# A nanobody against nucleoid-associated protein A2V71_04020

The starting design was a 124-residue nanobody lying along a strand and a neighbouring helix of its target, nucleoid-associated protein A2V71_04020 from candidate phyla bacteria. All structures and effects on binding described here were computed, not measured.

Target sequence: MFDKAKQLYGLQKKARAIQKELKETEVEAKAANGLVSVVFNGEQHIQEVLIDESLLKPENKRDLEKALQQCVAEAISRVQAIASEKMKAIAGDLNIPGM

Starting design: QVQLQESGGGLVQTGGSLRLSCKASGRTSSIKAMAWSRQAPGKQREFVASIELDSGITYYSGSVKGRFTVSRDNAKETVYLQMNDLKPEDSAVYYCAAALNAEPYLMLPGYEYWGRGTQVTVSS

Predicted structure:
């Protein structure tokens, strides 16, 4: 059986590994038929915003704004789900209540 | 049942490109996500990239981000992996996998169906 100190050390080690994995993982969300995309890493840091030049006209302002809002919302939702699932796995391994 | 068939593997030089395909057949309407993994000799199978079939959201491991792109056809029965700027460390058997669960898992146990794999070899 782990004593308390060993359990805490094991949790710290796994948490650092998950944080590194999240930083290196990317999620790409697209909208406007692929003409708009955003990329976030697993720490919710935006990595890239791509907008096709065809959308850089005044008449496309509303469509571009909606596409960006959709992309950001979808990417953040997925990154949060990934982080939750990885923490759930570490809690199962270490039998942490509430996770 | 779902069956998966990979194709497109082969030998390529460092810096080159390959495009892998994975065709799903059987009860394909139940598939929520498809993924690529790879396994080199003596190493554990690792996640490469995946796509949610309905939303088109894609996921990439740090080892392939910026170089590989996963996509799907309009019928959502075929998934592709475009591999650019290939390196010798990309050499592996590449496996296609499918999940009936809508959650975006990077962990391979969430994928219930697996193909037989296709060999990719990147030479110096």
């Amino acid at each position: 059986m782990f004593d308390k100190a060993k359990q805490l050390y094991g949790l710290q080690k796994k948490a650092r590994a998950i944080q590194k994995e999240l930083k290196e993982t990317e999620v790409e969300a697209k909208a406007a038929n692929g003409l708009v995309s955003v990329v976030f890493n697993g720490e919710q840091h935006i990595q890239e915003v791509l907008i096709d030049e065809s959308l850089l006209k005044p008449e496309n302002k509303r469509d571009l704004e909606k596409a960006l809002q959709q992309c950001v919302a979808e990417a953040i939702s997925r990154v949060q789900a990934i982080a939750s699932e990885k923490m759930k796995a570490i809690a199962g391994d270490l039998n942490i209540p509430g996770m | 049942q779902v069956q998966l068939q990979e194709s497109g593997g082969g030998l390529v030089q460092t810096g080159g490109s390959l495009r892998l395909s994975c065709k799903a057949s059987g009860r394909t309407s139940s598939i929520k996500a498809m993924a690529w993994s790879r396994q080199a000799p003596g190493k554990q199978r690792e996640f490469v990239a995946s796509i949610e079939l309905d939303s088109g959201i894609t996921y990439y491991s740090g080892s392939v981000k910026g170089r590989f792109t996963v996509s799907r056809d309009n019928a959502k029965e075929t998934v592709y992996l475009q591999m650019n700027d290939l390196k010798p460390e990309d050499s592996a058997v590449y496996y296609c996998a499918a999940a009936l669960n809508a959650e975006p898992y990077l962990m391979l146990p969430g994928y219930e169906y697996w193909g037989r794999g296709t060999q990719v070899t990147v030479s110096s």

Numbering runs sequentially along each chain, not by an antibody scheme. Binder Thr58, Tyr60 and Gly62 made backbone hydrogen bonds with target Glu28, Glu26 and Glu24, respectively. Salt bridges joined binder Glu52 to target Arg78 and binder Lys65 to target Glu26. Ile57 and Tyr59 of CDR2, with Leu106 of CDR3, covered a target surface that included Val27, Ala29 and Ile82.

Each trial made substitutions in the template, meaning the best binder design up to that point.

## Trial 1: Ile57 to Thr and Thr58 to Ala

The predicted consequence of Ile57 to Thr with Thr58 to Ala was greatly weakened binding. Ile57 had rested against target Ala29, Glu74 and Arg78, and the variant could not be placed reliably. Lost nonpolar surface or alanine's weaker preference for strands could have been responsible.

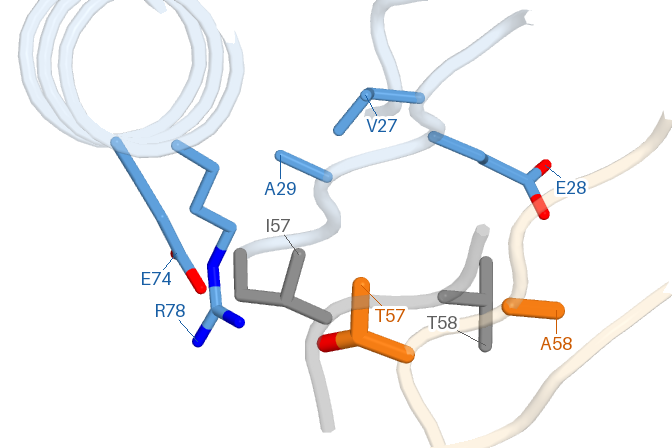
Ile57 to Thr and Thr58 to Ala near target Glu28, Ala29 and Arg78, with old side chains gray, new ones orange and target residues blue. These views use one predicted model apiece and draw its polar contacts as dashes; the discussion ignores those that don't recur across predictions.

## Trial 2: Ser55 to Tyr

The Ser55 to Tyr variant showed sharply reduced binding in the prediction. Serine had only grazed target Arg78, yet tyrosine left no dependable arrangement of the complex. The large ring may have crowded that arginine.

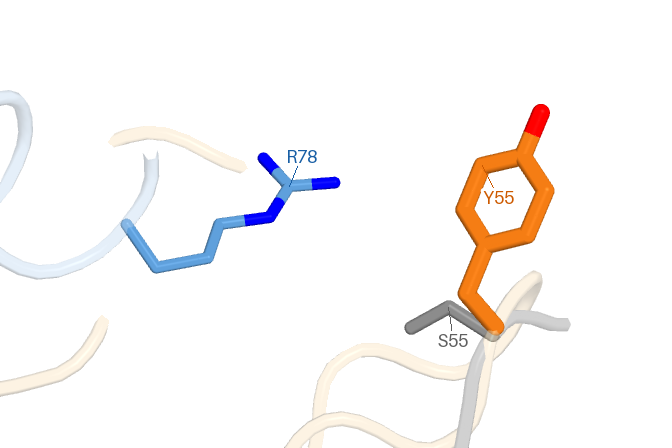
Ser55 to Tyr beside target Arg78.

## Trial 3: Thr58 to Gln and Tyr59 to Leu

Thr58 to Gln with Tyr59 to Leu seemed to hurt modelled binding badly. Tyr59 had spanned target Val27, Arg78 and Ile82, next to Thr58's backbone bond. The variant's position was uncertain, so contacts could not apportion the loss.

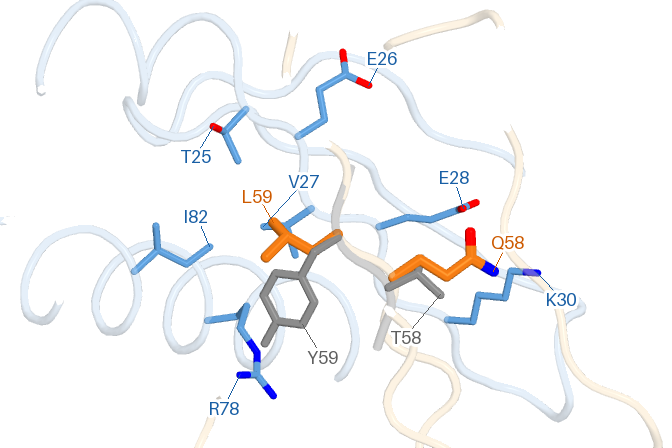
Thr58 to Gln and Tyr59 to Leu near target Val27, Glu28, Arg78 and Ile82.

## Trial 4: Glu103 to His

Changing Glu103 to His strengthened predicted binding. This CDR3 glutamate had sat near target Glu85, bringing two negative charges together. Histidine made no consistent contact, so the gain probably came from relieving repulsion. The variant became the template.

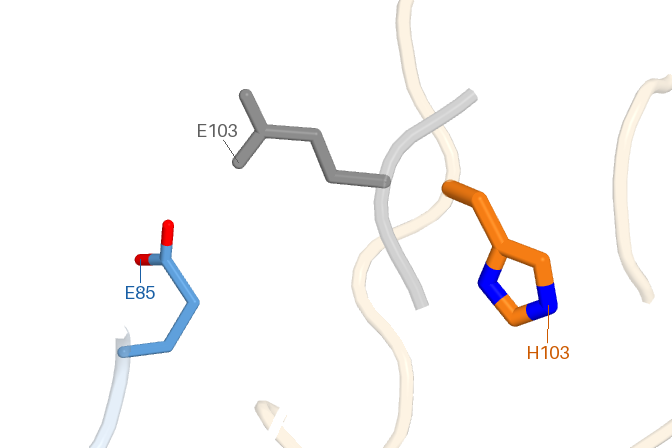
Glu103 to His beside target Glu85.

## Trial 5: Thr58 to Tyr and Met107 to Leu

The variant with Thr58 to Tyr and Met107 to Leu showed much poorer computed binding. Tyr58 kept the backbone bond to target Glu28 and reached Lys30, but lost threonine's additional hydrogen bond to Glu28. Leu107 scarcely met target Lys86, where methionine had packed. Either loss could have mattered.

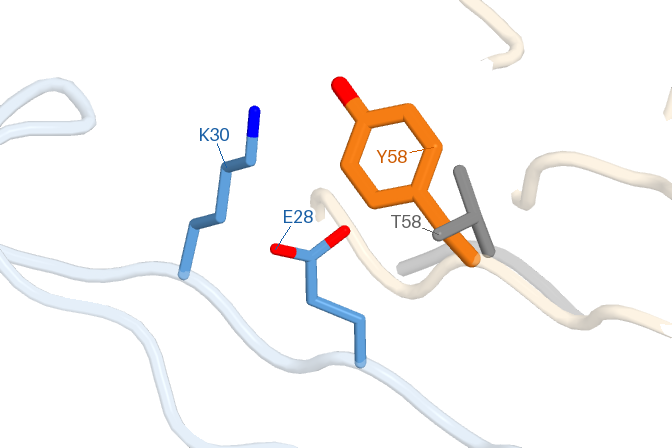
Thr58 to Tyr beside target Glu28 and Lys30.

## Trial 6: Gly56 to Met and Thr58 to Tyr

Gly56 to Met with Thr58 to Tyr appeared to help predicted binding greatly. Glycine had only brushed target Glu28, whereas Met56 formed a backbone hydrogen bond with target Lys30 and lay against Lys30 and Asn33. Tyr58 kept its backbone bond and covered target Glu28 and Lys30. Longer strand pairing plausibly contributed, although neither substitution was tested alone. Both entered the template.

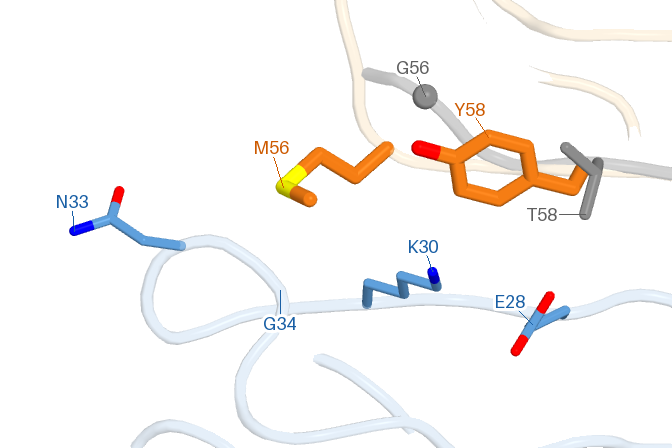
Gly56 to Met and Thr58 to Tyr near target Glu28, Lys30 and Asn33.

## Trial 7: Tyr59 to Leu

The modelled consequence of Tyr59 to Leu was weaker binding. Leucine retained target Val27 and Ile82 but no longer reached Arg78, and binder Leu106 lost contact with target Thr25. Leucine's shape may have fitted this patch less well.

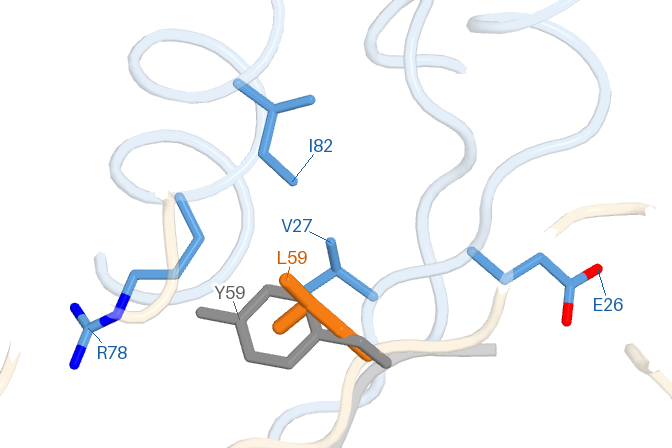
Tyr59 to Leu among target Val27, Arg78 and Ile82.

## Trial 8: Tyr59 to Ile and Leu106 to Ile

The variant carrying Tyr59 to Ile and Leu106 to Ile showed essentially unchanged predicted binding. Ile59 held target Val27 and Ile82 but gave up Arg78, while Ile106 traded target Thr25 for Arg78. Binder Met107 gained a backbone hydrogen bond to target Glu85. These shifts may have balanced, and the template was kept.

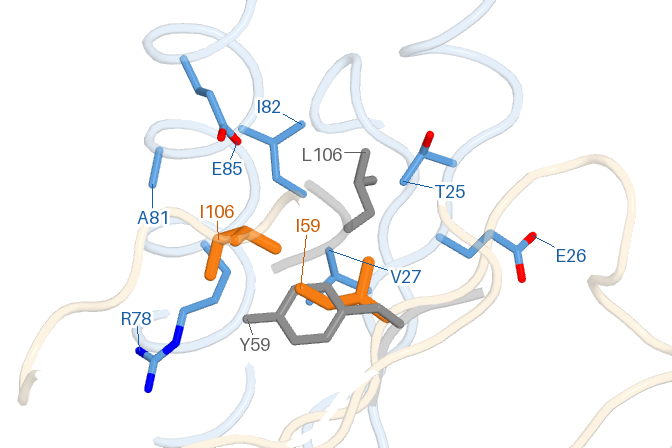
Tyr59 to Ile and Leu106 to Ile near target Thr25, Val27, Arg78 and Ile82.

## Trial 9: Tyr105 to Phe

Tyr105 to Phe seemed neutral for computed binding. Tyrosine had lain along the target helix at Arg78, Ala81 and Ile82, whereas phenylalanine had no persistent contact. The contacts did not explain this tolerance. Tyr105 stayed.

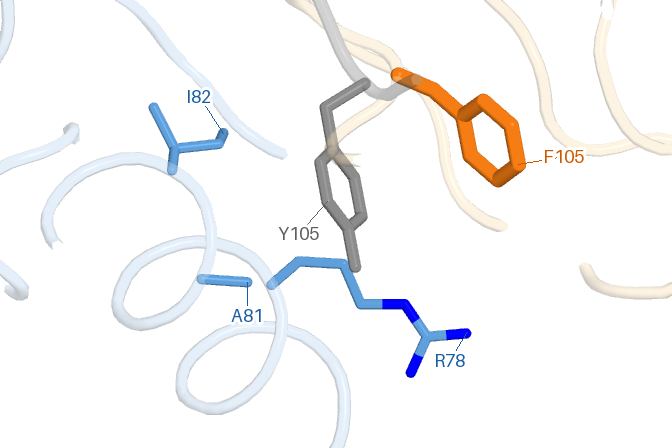
Tyr105 to Phe beside target Arg78, Ala81 and Ile82.

## Trial 10: Glu52 to Asp

Changing Glu52 to Asp severely weakened predicted binding. Glutamate had formed the salt bridge with target Arg78, and no convincing complex emerged with aspartate. Since aspartate keeps the charge but is one carbon shorter, reach probably mattered.

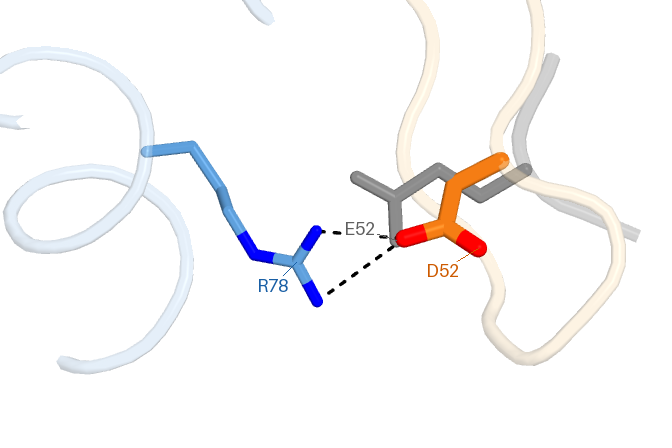
Glu52 to Asp beside target Arg78.

## Trial 11: Tyr59 to Ile and Met107 to Asn

The variant combining Tyr59 to Ile and Met107 to Asn showed improved modelled binding. Ile59 kept target Val27 and Ile82 without Arg78. Position 107 exchanged packing against target Lys86 for a faint touch on Glu85, and binder Ile57 lost target Glu74.

These thinner contacts did not explain the gain. Isoleucine's branching near the backbone may have suited a strand better than leucine did, but its effect was never isolated. Both substitutions joined the template.

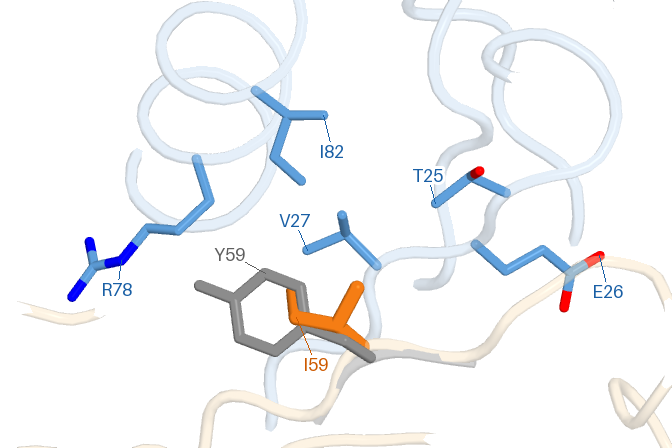
Tyr59 to Ile among target Val27, Arg78 and Ile82.

## Trial 12: Ile57 to Val

Ile57 to Val appeared to leave predicted binding about level. Valine stayed against target Arg78 but lost Ala29, suggesting that a smaller branched, nonpolar side chain sufficed. The template retained isoleucine.

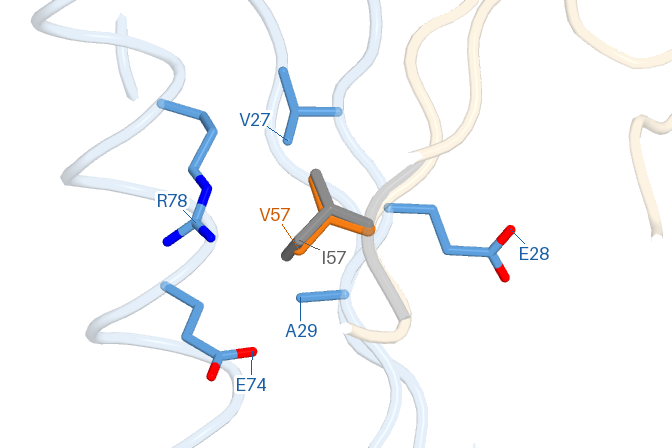
Ile57 to Val near target Ala29 and Arg78.

## Trial 13: Ile59 to Phe and Leu106 to Trp

The computed consequence of Ile59 to Phe with Leu106 to Trp was much weaker binding. Both rings kept the earlier contacts, with Phe59 adding target Arg78 and Trp106 adding target Leu22. Two bulky groups sharing target Ile82 may have crowded the site.

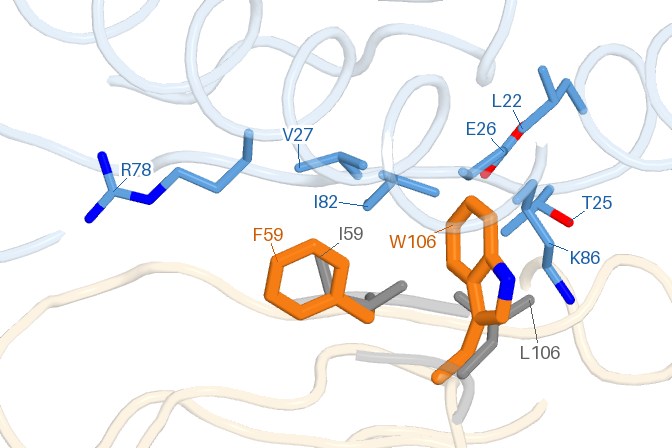
Ile59 to Phe and Leu106 to Trp near target Leu22, Val27, Arg78 and Ile82.

## Trial 14: Leu106 to Tyr

The Leu106 to Tyr variant showed reduced predicted binding. Tyrosine kept target Ile82 and Lys86 but lost Thr25, and the backbone bond between binder Gly62 and target Glu24 disappeared. The ring may have nudged that end of the interface apart.

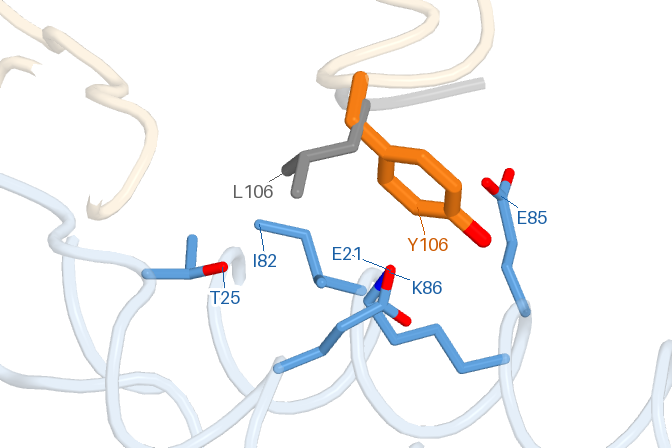
Leu106 to Tyr near target Thr25, Ile82 and Lys86.

## Trial 15: Met56 to Tyr and Leu106 to Lys

Met56 to Tyr with Leu106 to Lys seemed very damaging to modelled binding. Met56 had paired with target Lys30, and Leu106 had covered target Thr25, Ile82 and Lys86. The variant had no trustworthy placement. A positive charge near that lysine was one plausible cause, and the rigid ring at 56 another.

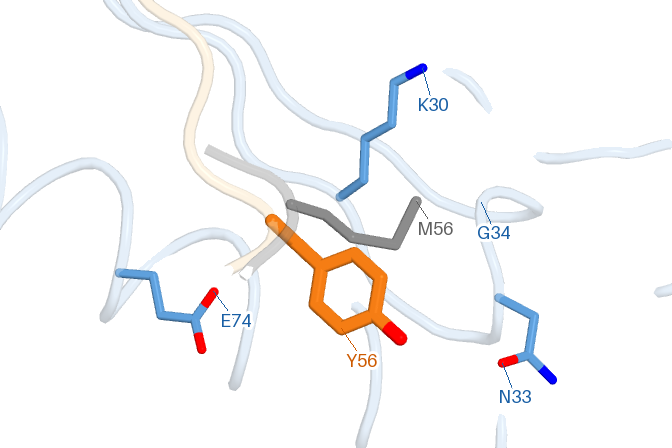
Met56 to Tyr near target Lys30, Asn33 and Glu74.

## Trial 16: Glu52 to Trp and Asn107 to Arg

Changing Glu52 to Trp and Asn107 to Arg greatly weakened predicted binding. Tryptophan leaned on target Arg78 without a salt bridge, and Arg107 skimmed the like-charged target Lys86 instead of Glu85. Binder Ile57 regained target Glu74, but poorer charge pairing probably outweighed this.

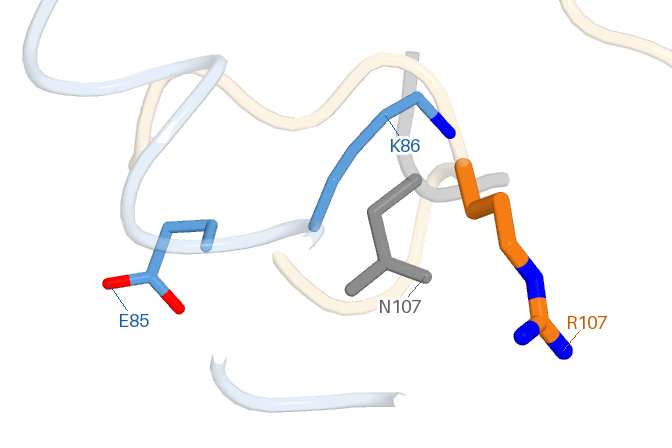
Asn107 to Arg beside target Glu85 and Lys86.

## Trial 17: Glu52 to Gln and Ile59 to Met

The variant with Glu52 to Gln and Ile59 to Met showed far lower computed binding. Glutamine replaced the salt bridge to target Arg78 with a hydrogen bond, while Met59 kept target Val27 and Ile82. Binder Ile57 gained target Glu74, and binder Leu106 lost target Thr25. The missing charge was the likeliest cause, though methionine may have contributed.

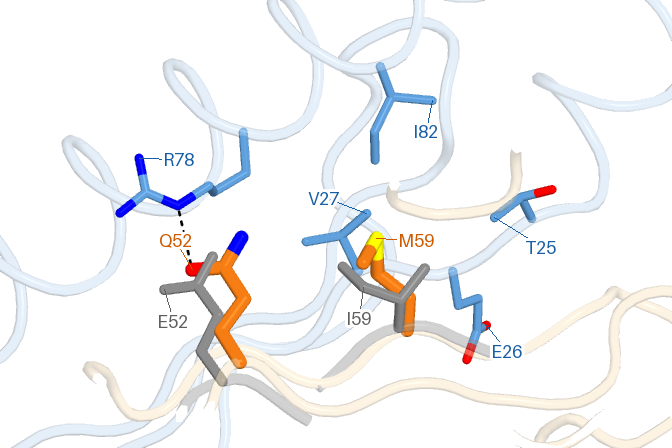
Glu52 to Gln and Ile59 to Met near target Val27, Arg78 and Ile82.

## Trial 18: Ile57 to His and Tyr58 to Asp

Ile57 to His with Tyr58 to Asp appeared to hurt predicted binding severely. The old pair had covered target Glu28, Ala29, Lys30 and Arg78, and the variant could not be positioned with confidence. Aspartate may have repelled target Glu28, while histidine may have fitted isoleucine's site poorly.

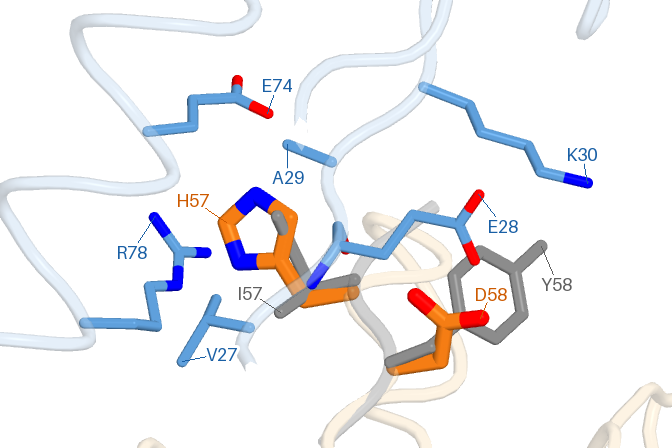
Ile57 to His and Tyr58 to Asp, overlaid on the template's pose, near target Glu28, Ala29, Lys30 and Arg78.

## The final design and what this target wants

The best design came from trial 11, with predicted binding far stronger than at the start. It carried Gly56 to Met, Thr58 to Tyr, Tyr59 to Ile, Glu103 to His and Met107 to Asn.

Final design: QVQLQESGGGLVQTGGSLRLSCKASGRTSSIKAMAWSRQAPGKQREFVASIELDSMIYIYSGSVKGRFTVSRDNAKETVYLQMNDLKPEDSAVYYCAAALNAHPYLNLPGYEYWGRGTQVTVSS

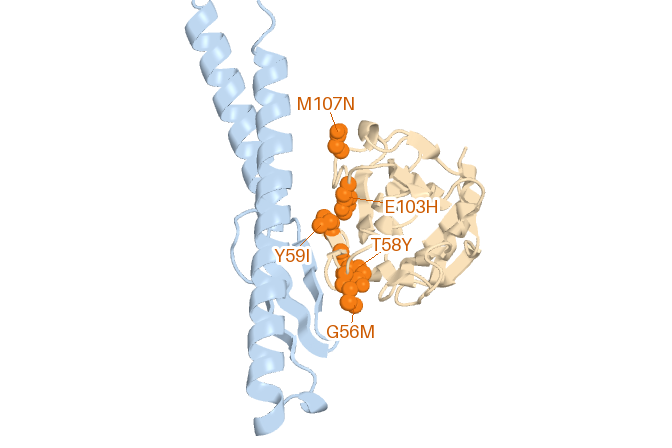
The final complex, with the target pale blue, the binder pale orange and side chains that differ from the start as orange spheres.

The predictions favored backbone pairing of binder positions 56, 58, 60 and 62 with target Lys30, Glu28, Glu26 and Glu24, with Met56 and Tyr58 together covering Lys30. They also favored binder Glu52, apparently for both its charge and its reach toward target Arg78. Binder Lys65 kept its salt bridge to target Glu26 but was never varied.

Between the target's strand and helix, they favored branched, nonpolar binder side chains: Ile or Val at 57, Ile at 59 when accompanied by Asn107, and Leu at 106. Position 105 accepted Tyr or Phe.

They disfavored an acid at binder position 103 near target Glu85, Tyr at 55 or 106, and Leu at 59. Paired substitutions also cautioned against polar residues at 57, Asp at 58, and Trp or Lys at 106. Added contacts alone did not ensure better predicted binding.